Changing a minibinder against an S-layer homology protein

The target is an S-layer homology domain-containing protein from Kocuria palustris, possibly a single domain of it: GWSDGTFRPNENIHRDAMAAVAYRMAGSPAYTPPRVSPYRDVAPGSQFYKEITWARSQGLLTGWADGTFRPTADIDRNATAALLYRMSGSPAYTA

The starting design is a minibinder of 64 residues: EEEAFDLFEESLNSVLERNPDITFSEEIVEKMYRLFSRIYSRIPSLSREGAELFILLAYWAFEQ

The site combines nonpolar side chains from the target's helices, including Met18, Met25, Leu84 and Met87, with its loop residues Trp2 and Phe7. The binder's second helix lies against the target's stretch from Leu84 to Gly89. Its third helix covers much of the rest and forms a salt bridge from Glu49 to target Arg24. All structures and effects on binding here are computed, not measured. Each step alters the working design, the best one so far.

Step 1 makes R38I and E49W, and the prediction is greatly impaired binding. Binder Arg38 had rested against target Ser88, and binder Glu49 had paired with target Arg24. Tryptophan cannot replace that charge pairing, which may be part of the cost, but the variant cannot be placed reliably on the target and neither change is tested alone. Both are dropped.

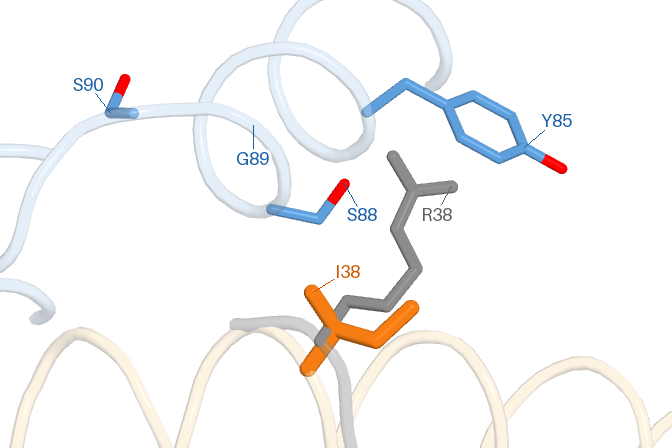
R38I, with the old side chain in gray, the new one in orange, and target Tyr85, Ser88, Gly89 and Ser90 in blue. The close-ups each come from a single predicted structure, whose polar contacts are dashed; the discussion ignores those that don't recur across predictions.

In step 2, the variant with R18I and F54L, modelled with the target, is seemingly a weaker binder. Arg18, in the binder's first helix, had only grazed target Asp4 and Gly5, while Phe54, in the third, had lain against target Met25 and Leu84. Leucine may fill that space less well, though there is no dependable structure to confirm it. The starting design stays.

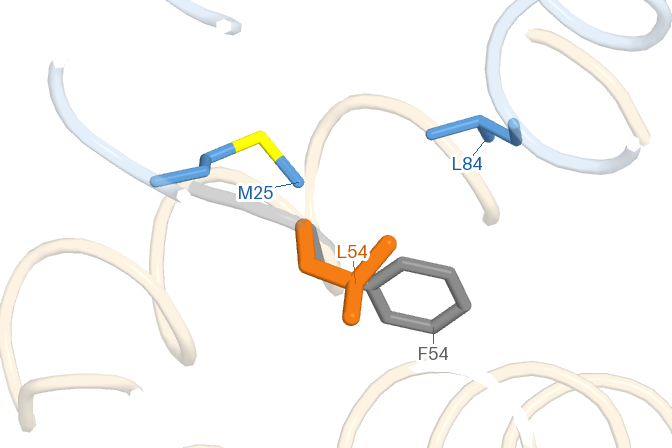
F54L beside target Met25 and Leu84.

For step 3, the model estimates that L57F with A61L sharply diminishes binding. In the third helix, Leu57 had touched target Trp2, Met18, Thr80 and Leu84, and Ala61 had sat against target Thr80 and Ala81. Both changes add bulk where the proteins already meet, so crowding is plausible, but the new complex is too uncertain to show it. Neither is kept.

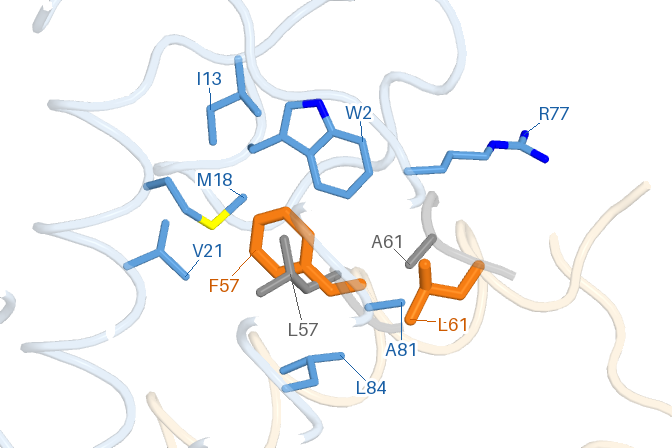
L57F and A61L among target Trp2, Met18, Ala81 and Leu84.

Step 4, I43Y, is predicted to make the binder far superior to the working design. Ile43, in the loop after the second helix, had reached only target Ala26. Tyrosine keeps that contact, adds target Trp54 and Met87, and forms a hydrogen bond with target Gln58. Its ring probably covers nonpolar surface beyond isoleucine's reach while presenting a hydroxyl to a polar partner. I43Y is carried forward.

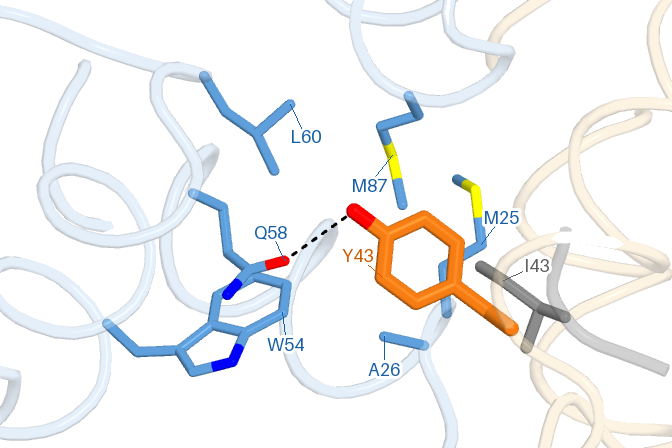
I43Y with target Ala26, Trp54, Gln58 and Met87.

Once R38K is made in step 5, the binder is expected to grip about as tightly as the working design. Binder Arg38 now touches target Ser88 and also hydrogen-bonds to target Ser90. Lysine retains the positive charge and the first contact, so the lost bond seems to matter little. Arginine stays.

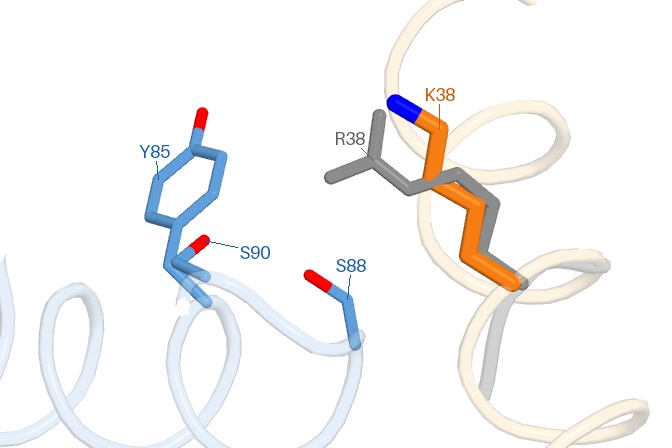
R38K near target Tyr85, Ser88 and Ser90.

Step 6 makes L57A, and computed binding is essentially unaltered. Alanine still meets target Trp2 and Leu84 but gives up Met18, Val21 and Thr80. Binder Tyr43 also loses its bond to target Gln58, and binder Leu53 its contact with target Met25. The contacts do not explain why this costs so little. With no gain, Leu57 remains.

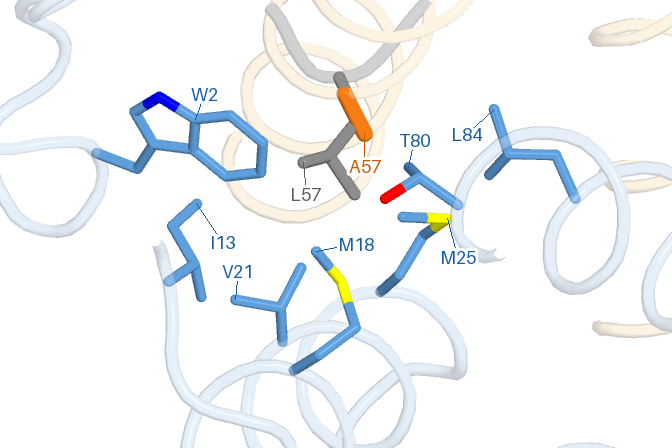
L57A among target Trp2, Met18, Val21, Thr80 and Leu84.

The L46F variant of step 7 appears weaker in the modelled complex. Either side chain at this binder loop position lies against target Met25, but with phenylalanine, binder Leu57 loses touch with target Leu84. The rigid ring may shift the third helix without finding a new partner of its own. The change is discarded.

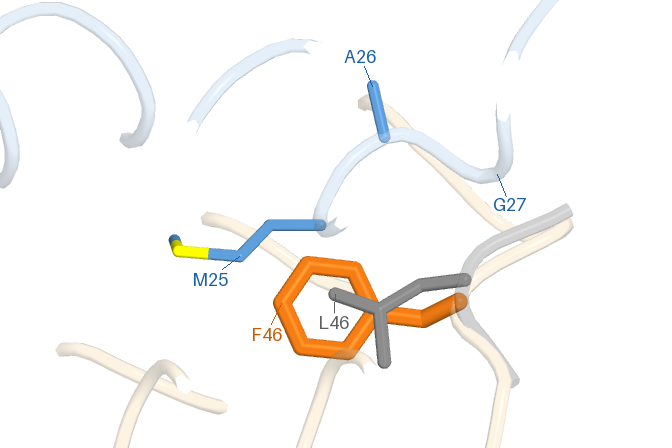
L46F beside target Met25, Ala26 and Gly27.

In step 8, G50N is estimated to diminish binding greatly. Gly50, in the third helix, had just brushed target Arg24 and Met25. Asparagine presses against both and hydrogen-bonds to the Arg24 backbone, but binder Leu46 and Leu53 come away from target Met25, and binder Tyr43 loses its bond to target Gln58. A side chain here probably acts as a wedge, gaining local contacts at its neighbours' expense. Glycine stays.

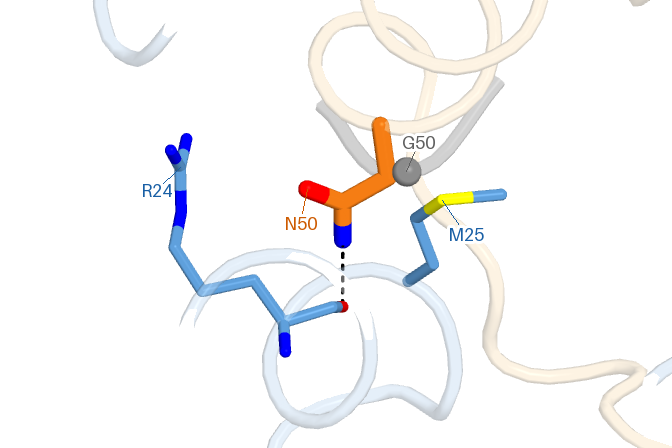
G50N with target Arg24 and Met25.

Step 9 pairs K31F with L46M, which the model rates superior to the working design. Lys31, in the second helix, had no lasting partner, whereas phenylalanine meets target Tyr85. Binder Met46 keeps the contact with target Met25. Elsewhere, binder Ile39 gains target Leu84, and binder Leu56 loses target Trp2. The new aromatic pairing may help, as may methionine's flexibility, but their contributions cannot be separated. Both are carried forward.

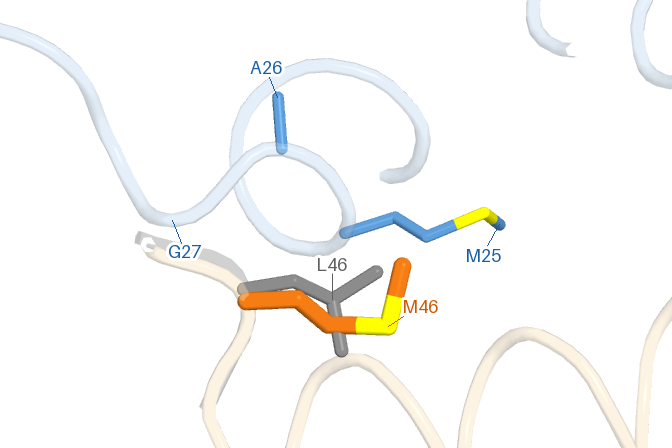
L46M beside target Met25, Ala26 and Gly27.

With L53A and F54L in step 10, the binder is expected to grip more loosely. Binder Leu53 had leaned on target Val21 and Arg24, and alanine scarcely reaches Val21. Leucine at position 54 still meets target Met25 and Leu84. Binder Leu56 regains target Trp2, but Tyr43 loses its bond to target Gln58, and Leu57 loses target Val21. Thinning this nonpolar face plausibly loosens the fit, though F54L again comes with a second change. Both are dropped.

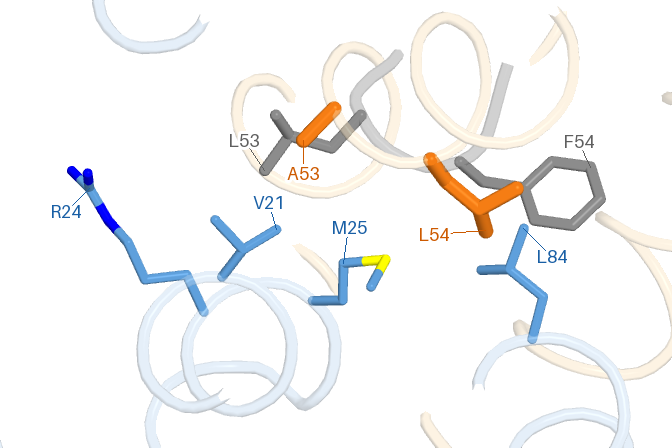
L53A and F54L with target Val21, Arg24, Met25 and Leu84.

Step 11 combines R38K and W60A, and predicted binding is about unchanged. Lysine preserves the contact with target Ser88. Trp60, in the third helix, had touched target Phe7, Pro9, Ile13, Asp76, Arg77 and Thr80 and hydrogen-bonded to the Pro9 backbone, while alanine retains only Phe7. A side chain can apparently touch a broad surface with little net benefit. The working design stands.

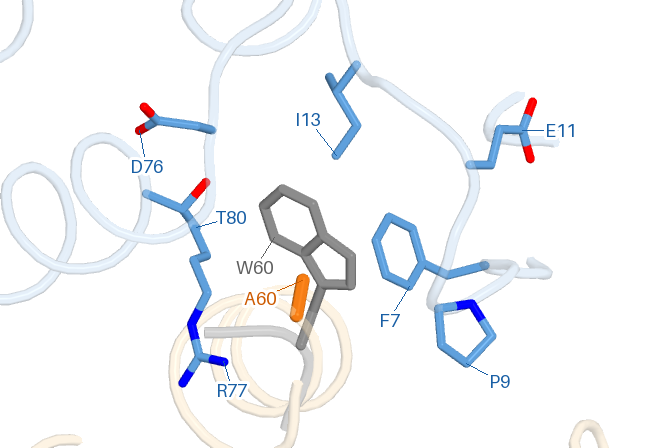
W60A among target Phe7, Pro9, Ile13, Asp76, Arg77 and Thr80.

The A58W variant of step 12, as modelled, seems no different as a binder. Alanine and tryptophan alike only skim target Leu84, suggesting that this third-helix position has room for bulk but little for it to hold. Ala58 remains.

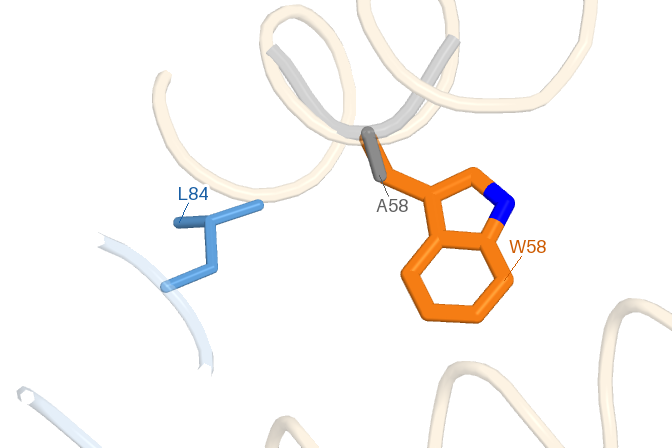
A58W near target Leu84.

For step 13, the model estimates that E26P with L35I leaves binding much as it is. Both lie in the second helix, where position 26 has no stable contact before or after. Binder Leu35 had touched target Leu84 and Tyr85, and isoleucine keeps only Tyr85. Target Leu84 also loses binder Ile39 but gains binder Phe62, which may compensate. Neither change is kept.

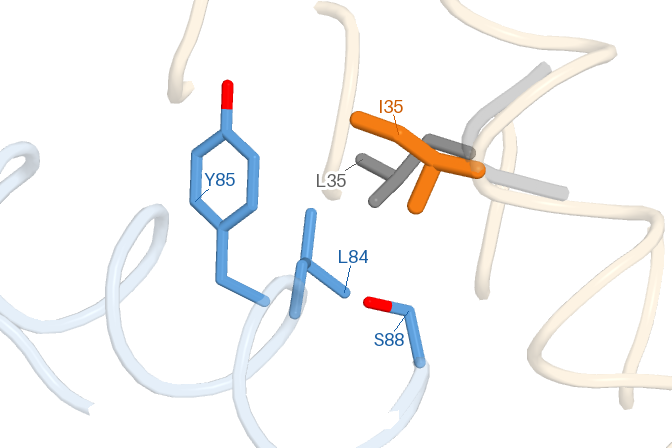
L35I with target Leu84, Tyr85 and Ser88.

Step 14, N19H, is predicted to be on par with the working design. Binder loop residue Asn19 began with a hydrogen bond to the backbone of target Phe7 but by now has no consistent partner. Histidine settles against Phe7 while binder Trp60 leaves it, perhaps an even trade. The change is not adopted here.

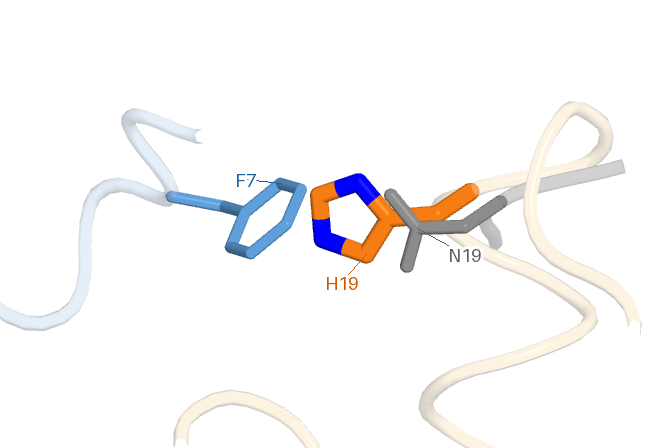
N19H beside target Phe7.

When step 15 makes R38K alone on the present working design, the expected grip is about the same. Both side chains touch target Ser88, while binder Leu56 gains target Trp2 and binder Ile39 loses target Leu84. The two long, positive residues again look interchangeable, and arginine stays.

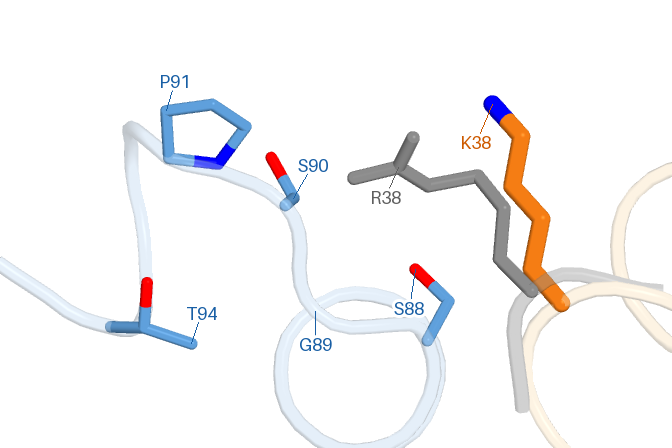
R38K near target Ser88, Gly89 and Ser90.

Step 16 makes E1S, N19H and W60A, and the prediction is improved binding. Binder position 1 has no settled contact either way. Binder His19 lightly touches target Phe7 and Pro9, and Ala60 exchanges tryptophan's broad contacts and hydrogen bond for a glancing approach to target Pro9 and Arg77. Binder Tyr59 newly meets Pro9. Removing the large ring may let this region settle differently, but the contacts offer no clear explanation, and neither N19H nor W60A brought a gain in its earlier setting. All three are kept together.

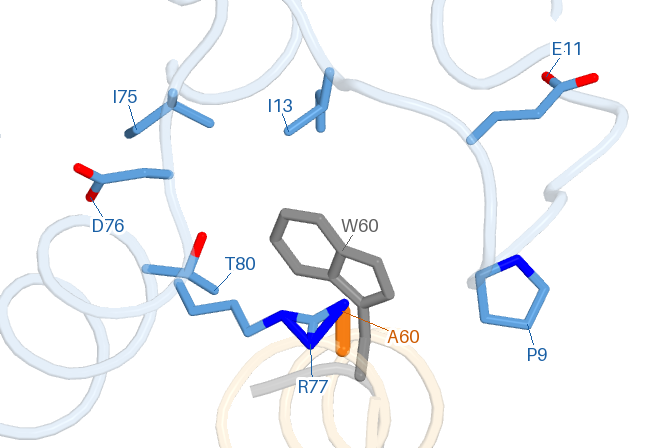
W60A among target Pro9, Ile13, Asp76, Arg77 and Thr80.

The best design overall carries E1S, N19H, K31F, I43Y, L46M and W60A. Its interface is modelled with confidence, and it is predicted to bind far better than the starting design: SEEAFDLFEESLNSVLERHPDITFSEEIVEFMYRLFSRIYSRYPSMSREGAELFILLAYAAFEQ

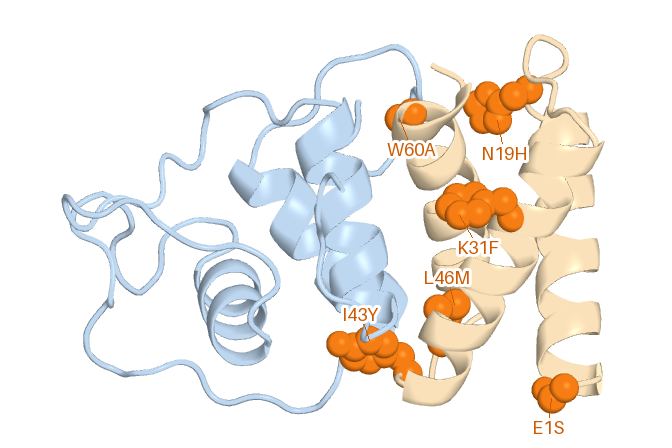
The final complex, with the target in pale blue, the binder in pale orange, and side chains that differ from the start as orange spheres.

The predictions favor a binder that covers the target's Val21, Met25, Leu84 and Met87 with nonpolar side chains, here Leu35, Ile39, Met46, Leu53, Phe54 and Leu57. The clearest single gain is tyrosine at binder position 43, with its ring against target Ala26 and Met87 and a hydrogen bond to Gln58. Phenylalanine at 31, facing target Tyr85, is favored together with methionine at 46. Binder Glu49 pairs with target Arg24, and binder Arg42 bonds to the backbone of target Met87, though neither is tested alone. Binder position 38 accepts arginine or lysine, and alanine at 60 is favored in company with Ser1 and His19.

The predictions disfavor extra bulk where the fit is already close: asparagine for the binder's Gly50, phenylalanine at 46, or larger residues at 57 and 61 together. They also disfavor shrinking 53 and 54 together, pairing F54L with R18I, and replacing both charges at 38 and 49 with nonpolar side chains. Overall, they favor side chains that reach uncovered target surface while leaving neighbouring contacts largely in place.